# Reshaping an antibody against a STAS/SEC14 domain protein

The surface this antibody Fv covers combines polar and acidic loops with a largely hydrophobic helical patch, edged by an arginine. It belongs to a STAS/SEC14 domain-containing protein from Thiodiazotropha. All structures and binding outcomes here are computed, not measured.

Target: MKYEESVDDSRGIIFVKTTGPLLRDELGPAAAATRAKAKELNYVLLFDFSESDNYLSLVDAVNWFKDYYDPVDTSLKHIRSAHLVGEQTEDFFQFVETAWLNRGGYVKVFRDEQSALEWLLGKP

Starting antibody: VH: QVQLVQSGGEVKKPGASVKVSCKASGYTENIPKLSWVRQAPGQGLEWMGWIRLKRGSTNYEQKFQGRVTMTTDTSTGTAYMELRSLTSDDTAVYYCARLHIIPKPRQPSEETEVWGQGTTVTVSS VL: DIQLTQSPDSLAVSLGERATINCKSSQSLYIEDFDITYLAWYQQKPGQPPKLLIYWASTRASGVPDRFSGSGSGTDFTLTISSLQAEDVAVYYCQQNLPFPVTFGGGTKVDIK

The predicted pose of the binder on its target:
């Protein structure tokens, strides 16, 4: 898995692009660290998974919340995050979207980068 | 109905490779992923990986990573599984299958599970 | 990875009697967000590919006789054949698919006593 992070301070966005197989032991900690960075900076997130292959299970997603989401500390759920998906990753990240929504999180799936940016920056 | 028809049985020597084909026929737009599953004589089922027929993207089980290559010919609706560096432990029946699609909530599965007839690969000196 | 352990390895049951097969998962297969338990049961008769019997732990696939039932949640699962018939002689496998990786149990051979 390749995990490329960049920060746009002018718009307050952290961009992440992944390529190759999404693996639990690589993606889980990396995404948690990026979300912690977004919390510290008070930035929004765009994760681009559209060029990756999914190797994650629904159990991996459930375990990620157990490992990294504290229901008492709700700061992570307020970080607006867009997940850009392709055909290989859409079904999994639609589940992740549902899991965030069940927890009151601001996470949404997009197939198109412009729509994701418009949503992240407050344009409906 | 969707049918999966596999190539005939093969006898191979240790160290060789085998390439098994699986042709999907009938209404095939509902086969997004095709799995390969093998079964050694008297043993259980072992999932090897899956390939997306339209794009050719793959997910391999760790045990087979580096030894297996799955490909597709989208013009013919044919998937291929090649297993390299064969040993006697690779003697098995190899199946291609559309395994049951895990539906989203409140979306009943209308897709039946479909299996190929199996291809016997025998690895012997 | 998720491991599935079946018991017993083999079982002999008289015609018309109840057969019970167990499967244990190393991790819970219950996905609370969907209220679905992702476990399937397969039947494989000699010389044939496997056939799906049960999905979502307890839902019978189309055309499967009602003497086959699945139960359990979380990590412990049971396939029950309420009245064994001659055509039920087969090997039975539990399976999970979430969607990666796909895992099968080791199988349970059911024979007539």
């Amino acid at each position: 898995m390749k995990y490329e992070e960049s920060v746009d301070d002018s718009r307050g966005i952290i961009f992440v692009k992944t390529t190759g197989p999404l693996l639990r032991d690589e993606l889980g900690p990396a995404a948690a660290a990026t979300r912690a960075k977004a919390k510290e900076l008070n930035y929004v997130l765009l994760f681009d998974f559209s060029e990756s292959d999914n190797y994650l299970s629904l159990v991996d997603a459930v375990n990620w919340f157990k490992d990294y989401y504290d229901p008492v500390d709700t700061s992570l759920k307020h970080i607006r995050s867009a997940h850009l998906v392709g055909e290989q990753t859409e079904d999994f990240f639609q589940f992740v979207e549902t899991a965030w929504l069940n927890r009151g999180g601001y996470v949404k799936v997009f197939r198109d980068e412009q729509s994701a940016l418009e949503w992240l920056l407050g344009k409906p | 109905q969707v049918q999966l028809v596999q190539s005939g049985g093969e006898v191979k020597k240790p160290g060789a490779s085998v390439k098994v084909s699986c042709k999907a026929s009938g209404y095939t737009e509902n086969i997004p992923k095709l799995s390969w599953v093998r079964q050694a004589p008297g043993q259980g089922l072992e999932w090897m990986g899956w390939i997306r027929l339209k794009r050719g993207s793959t997910n391999y089980e760790q045990k087979f990573q580096g030894r297996v290559t799955m490909t597709t010919d989208t013009s013919t609706g044919t998937a291929y599984m090649e297993l390299r560096s064969l040993t006697s432990d690779d003697t098995a029946v190899y199946y291609c299958a559309r395994l049951h699609i895990i539906p989203k909530p409140r979306q009943p599965s209308e897709e039946t599970e479909v299996w190929g007839q199996g291809t016997t690969v025998t690895v012997s000196s | 990875d998720i491991q599935l352990t079946q018991s017993p390895d083999s079982l002999a049951v008289s015609l018309g009697e109840r057969a019970t097969i167990n499967c244990k998962s190393s991790q819970s297969l219950y996905i609370e967000d969907f209220d679905i338990t992702y476990l399937a049961w397969y039947q494989q008769k000699p010389g044939q590919p496997p056939k799906l019997l049960i999905y979502w732990a307890s839902t019978r696939a189309s055309g499967v006789p009602d003497r086959f039932s699945g139960s359990g949640s979380g990590t412990d699962f049971t396939l029950t054949i309420s009245s064994l018939q001659a055509e039920d002689v087969a090997v039975y496998y539990c399976q999970q698919n979430l969607p990666f990786p796909v895992t099968f149990g080791g199988g349970t051979k059911v024979d007539i006593k």

Antibody residues carry HC (heavy chain) or LC (light chain); residues without a prefix are the target's. Numbering is sequential along each chain. Each variant is compared with the parent sequence, the best design so far.

## LC F34L

Is LC F34L predicted to enhance affinity, reduce it or leave it alone? Enhance it. In CDR-L1, LC Phe34 packs against Leu58 and Phe95, while the leucine keeps only Phe95. Losing a contact does not explain the gain, though a smaller hydrophobic group may fit more comfortably. The change is carried forward.

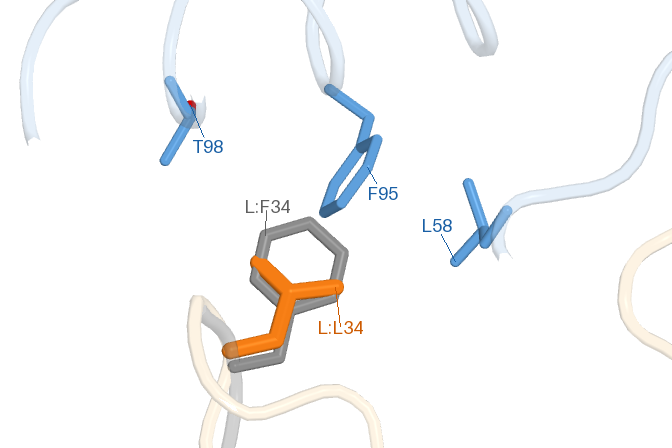
LC F34L near Leu58, Phe95 and Thr98, with the old side chain gray, the new one orange and target residues blue. In every panel, a dashed line is a polar contact in that particular model; the description keeps to bonds found in a majority of the models.

## LC L98I

Does predicted binding go up, go down or stay flat with LC L98I? Down. LC Leu98, in CDR-L3, packs against Leu58 and shares a backbone hydrogen bond with it. The variant has no reliable pose, so the cause is uncertain; isoleucine's branch near the backbone may not suit the loop as it stands. The parent sequence stays.

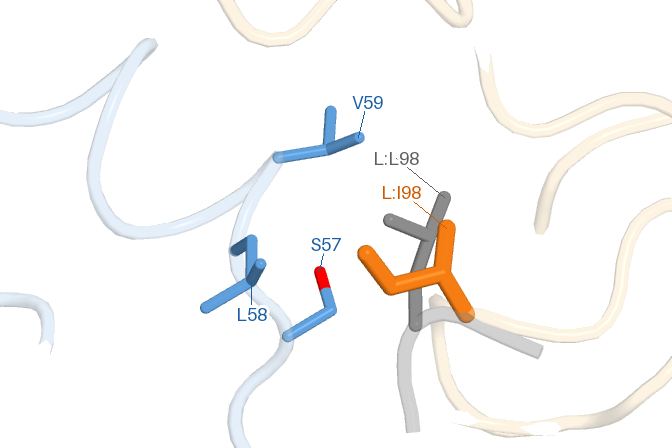
LC L98I near Ser57, Leu58 and Val59.

## HC S57N + LC S28I + LC I31M + LC L98F

Is this set likely to harm binding? Yes, severe harm is predicted. In the parent sequence, HC Ser57 (CDR-H2) hydrogen-bonds to Gln88. In CDR-L1, LC Ser28 grazes Val59 and LC Ile31 packs against Leu58 and Phe95, while LC Leu98 also holds Leu58. The variant cannot be placed confidently, and no single change can be blamed. All are dropped.

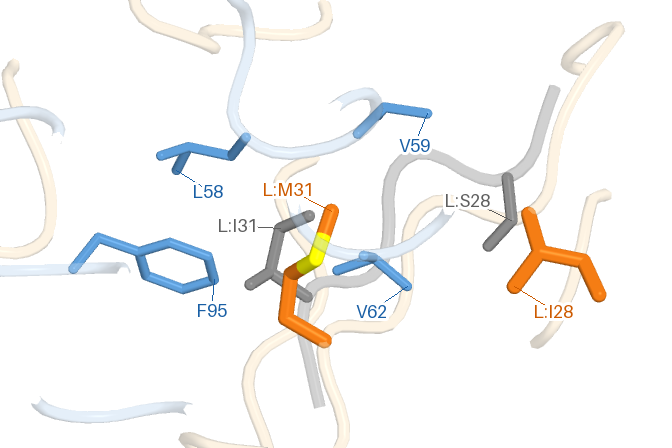
LC I31M and LC S28I near Leu58, Val59, Val62 and Phe95.

## HC R55A + LC F100H

Would this pair be a step backward? Yes, predicted binding worsens. HC Arg55 (CDR-H2) brushes Glu87 and Gln88, and alanine brushes only Gln88. LC His100 (CDR-L3) packs against Tyr55 as the phenylalanine does, but HC Asn59 loses its hydrogen bond to the Asn54 backbone. That loss may contribute, as may removing positive charge near an acidic loop. Neither change is kept.

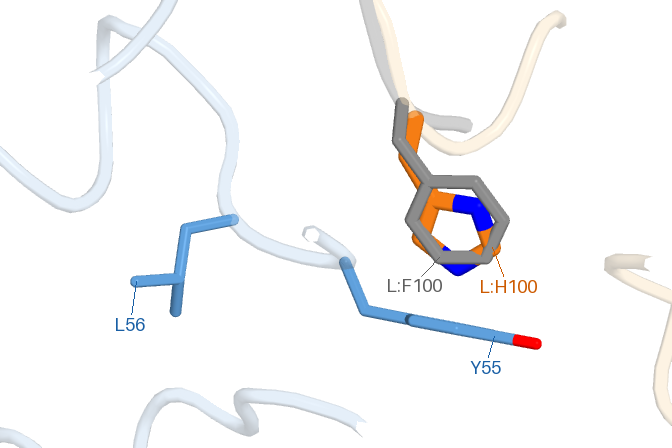
LC F100H near Tyr55 and Leu56.

## LC D33Q

Might LC D33Q be expected to bind more poorly? Yes, much more poorly. LC Asp33, in CDR-L1, packs against Phe95 and Ala99, hydrogen-bonds to Asn102 and forms a salt bridge with Arg103. Neutral, longer glutamine cannot make that salt bridge, which may be why no convincing pose emerges. The aspartate stays.

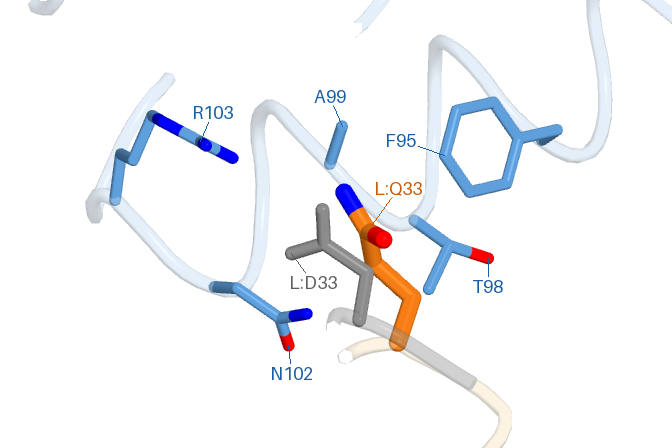
LC D33Q, laid onto the parent sequence's pose, near Phe95, Thr98, Ala99, Asn102 and Arg103.

## HC R52Y + HC S57A

How should this pair be categorised? As affinity-enhancing, by prediction. In CDR-H2, HC Arg52 packs against and hydrogen-bonds to Glu87 and Gln88. The tyrosine instead packs against Asp53, Asn54 and Gln88, bonding to the backbones of Asn54 and Gln88. HC Ala57 trades serine's bond to Gln88 for packing against Asp53 and Tyr55.

The pose shifts: HC Trp50 reaches Tyr55, and HC Asn30 and HC Lys54 gain hydrogen bonds to Glu87 and Gln88, respectively. HC Asn59 and LC Leu98 lose their bonds to the target backbone, and LC Phe100 leaves Tyr55. A ring with a hydroxyl plausibly suits the gap between the target's loops, but the pair shares the credit. Both changes are carried forward.

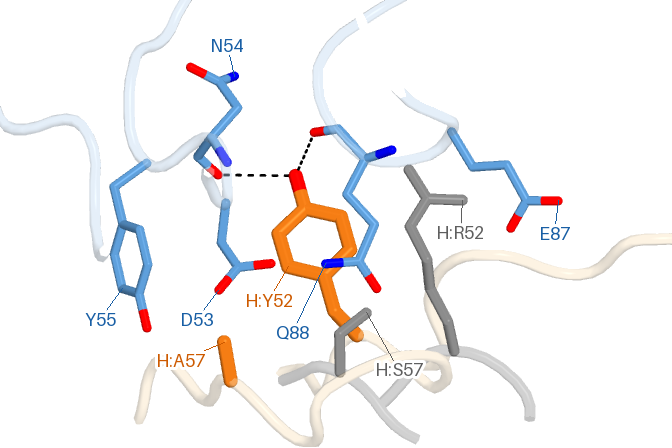
HC R52Y and HC S57A near Asp53, Asn54, Tyr55, Glu87 and Gln88.

## HC W50N + HC R55S + HC N59S + LC L98F

Up, down or flat for modelled binding? Sharply down. In the parent sequence's CDR-H2, HC Trp50 and HC Asn59 pack against Tyr55. HC Arg55 now lies against Glu51, bonds to the Ser52 backbone and forms a salt bridge with Asp53. LC Leu98 contacts Leu58 and Val59. Smaller HC side chains probably give up much of this hold, but without a dependable pose the cause stays open. The set is discarded.

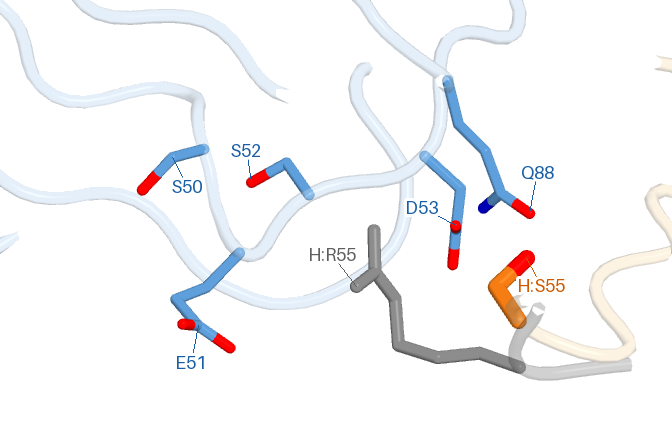
HC R55S, laid onto the parent sequence's pose, near Ser50, Glu51, Ser52, Asp53 and Gln88.

## HC P103V + LC L98I + LC P99Q + LC F100Y

Are these changes likely to be harmful? No, they are predicted to help. HC Val103 (CDR-H3) packs against Asp91 and Phe95, where proline has no steady contact. LC Ile98 keeps leucine's packing and adds backbone hydrogen bonds to Ser57, Leu58 and Val59. LC Gln99 packs against Val59, whereas proline only skims Ser57. LC Tyr100 lightly touches Tyr55 through Ser57, which phenylalanine does not steadily reach.

HC Arg55 gains a bond to Gln88 as HC Lys54 loses one; HC Pro105 leaves Thr98, and HC Arg106 loses its salt bridge with Glu97. LC L98I alone was unfavorable, so context seems to matter: perhaps replacing the adjacent proline frees the backbone. The whole set is carried forward.

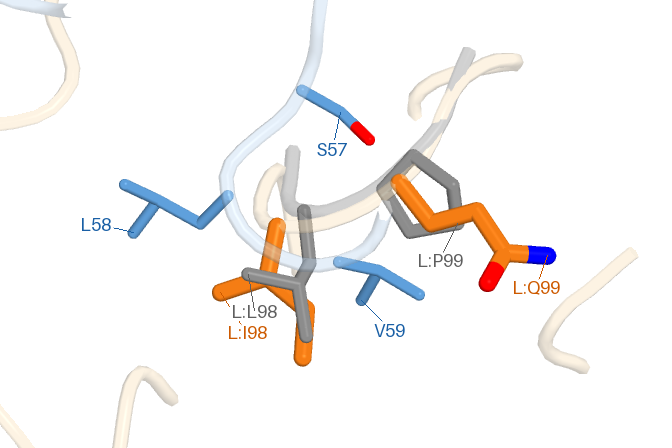
LC L98I and LC P99Q near Ser57, Leu58 and Val59.

## HC P32L + HC Y52L + HC R55S + HC A57P

Would this variant set the binder back? Yes, weaker binding is predicted. HC Leu52 retains packing against Asp53 and Gln88 but lacks tyrosine's hydrogen bonds. HC Ser55 gives up arginine's salt bridge and hydrogen bonds, and HC Pro57 keeps Asp53 but loses Tyr55. In CDR-H1, HC Leu32 packs against Glu87 where proline grazes Gln88, and HC Lys54 gains a salt bridge with Glu87. These gains apparently cannot offset the losses, and the parent sequence stays.

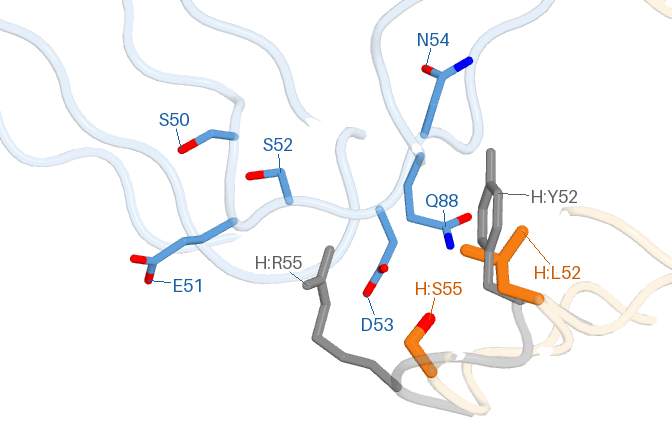
HC Y52L and HC R55S near Ser50 through Asn54 and Gln88.

## HC W50M + LC L34F

Should we expect poorer binding here? Yes, poorer binding is expected. HC Met50 only brushes Asn54, giving up tryptophan's packing against Tyr55. LC Phe34 contacts Phe95 and Thr98 just as leucine does. HC Tyr52 and HC Arg55 lose their bonds to Gln88, and LC Ile31 loses Leu58. Either change could contribute, since LC F34L alone was favorable. Both are dropped.

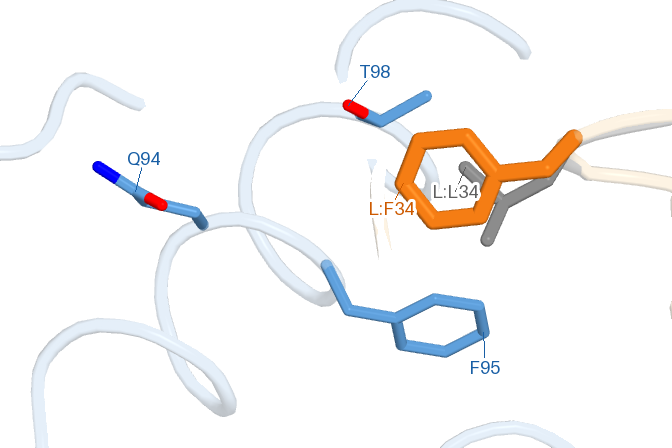
LC L34F near Gln94, Phe95 and Thr98.

## HC N30K + HC I101F

Is the predicted effect affinity-enhancing, affinity-reducing or neutral? About neutral. HC Lys30 (CDR-H1) grazes Glu87, like asparagine. HC Phe101 (CDR-H3) turns isoleucine's faint contact with Leu58 and Asp91 into real packing, but HC Arg55 loses its bond to Gln88 and HC Lys104 leaves Gln94. Gains and losses may cancel, and the parent sequence stays.

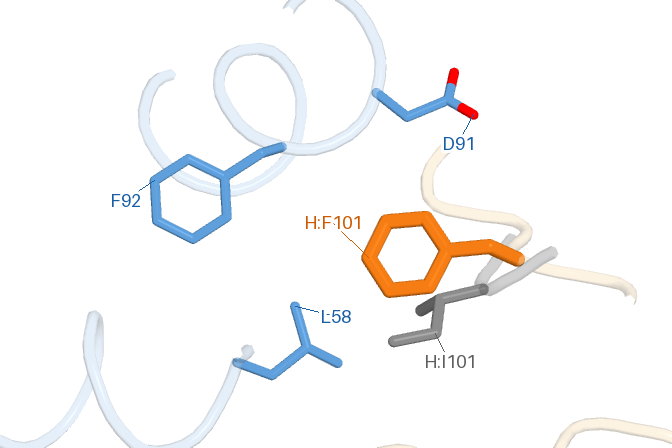
HC I101F near Leu58, Asp91 and Phe92.

## HC N30D + LC D33E + LC Y38R + LC I98A

Which way does predicted binding move? Far down. HC Asp30 loses asparagine's faint contact with Glu87. LC Glu33 keeps the Arg103 salt bridge but loses its side-chain bond to Asn102. LC Arg38 (CDR-L1) still packs against Leu58, though it brings charge to a hydrophobic spot. LC Ala98 loses isoleucine's packing and keeps only the backbone bond with Val59. That weakened grip is a plausible cause, though not an isolated one. None is kept.

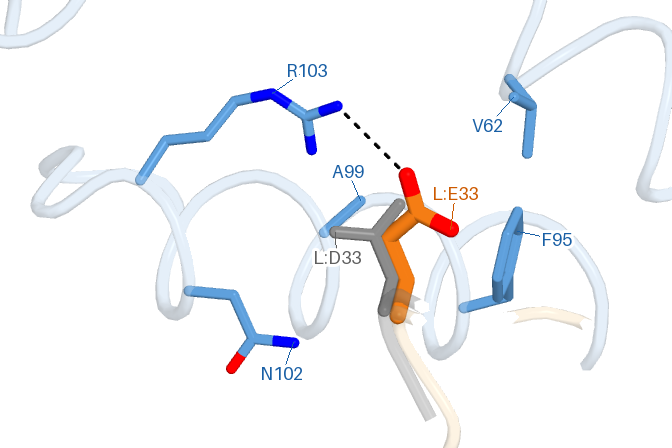
LC D33E near Val62, Phe95, Ala99, Asn102 and Arg103.

## HC T58A

Is HC T58A likely to hurt binding? No, it is likely beneficial. Threonine and alanine both hydrogen-bond to Tyr55 through the CDR-H2 backbone, so the larger side chain seems dispensable. HC Lys104 loses contact with Gln94, and the contacts leave the gain unexplained. The change is carried forward.

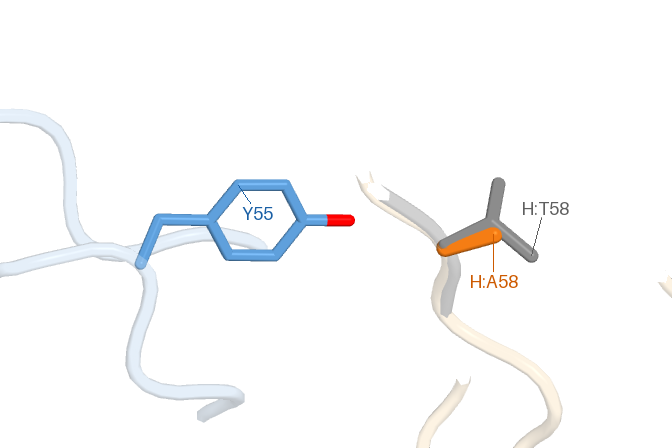
HC T58A near Tyr55.

## LC N97S

Would LC N97S be a step backward? No, predicted binding roughly stands still. Neither side chain at this CDR-L3 position steadily contacts the target, which probably explains the indifference. The parent sequence stays.

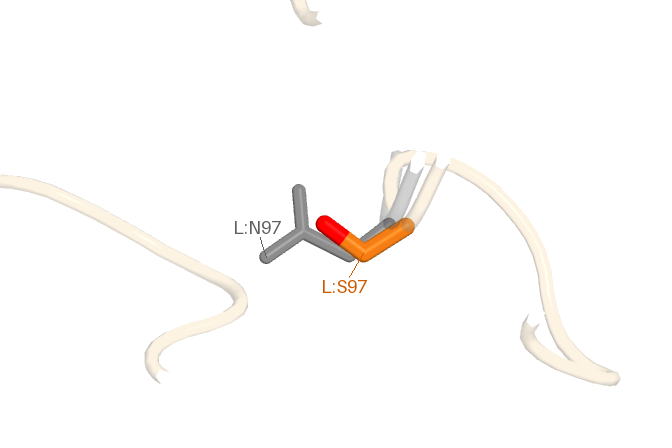
LC N97S, with no target residue close enough to be drawn.

## What this target wants

The best design carries HC R52Y + HC S57A + HC T58A + HC P103V + LC F34L + LC L98I + LC P99Q + LC F100Y. It has a confidently modelled interface and is predicted to bind far better than the start.

Final antibody: VH: QVQLVQSGGEVKKPGASVKVSCKASGYTENIPKLSWVRQAPGQGLEWMGWIYLKRGAANYEQKFQGRVTMTTDTSTGTAYMELRSLTSDDTAVYYCARLHIIVKPRQPSEETEVWGQGTTVTVSS VL: DIQLTQSPDSLAVSLGERATINCKSSQSLYIEDLDITYLAWYQQKPGQPPKLLIYWASTRASGVPDRFSGSGSGTDFTLTISSLQAEDVAVYYCQQNIQYPVTFGGGTKVDIK

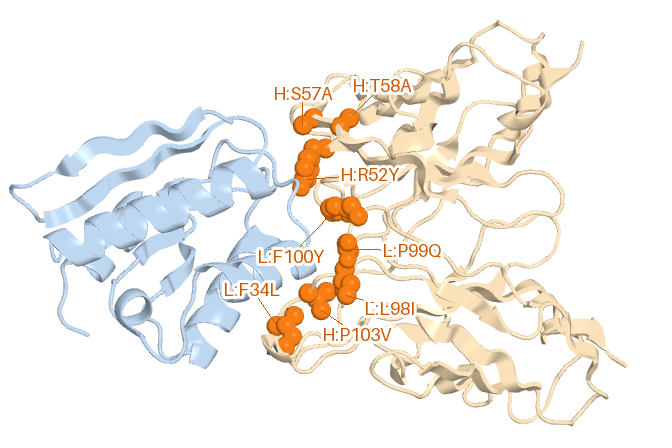
The final complex, with the target pale blue, the binder pale orange and side chains that differ from the start as orange spheres.

Along the target's loops, the predictions favor HC Trp50 and HC Asn59 against Tyr55, HC Tyr52 bonding to the Asn54 and Gln88 backbones, HC Arg55 pairing with Asp53, and small alanines at HC 57 and 58.

On the helices, they favor hydrophobic LC Ile31, LC Leu34, LC Tyr38 and HC Ile102 around Leu58 and Phe95, with short, acidic LC Asp33 meeting Asn102 and Arg103. LC Ile98 grips Leu58 and Val59 through both side chain and backbone, but is favored only within the set that includes LC Gln99 and LC Tyr100.

The predictions argue against neutralising LC Asp33 with glutamine. More tentatively, because these changes come in groups, they argue against shrinking HC Trp50, HC Tyr52 or HC Arg55, and against phenylalanine or alanine at LC 98.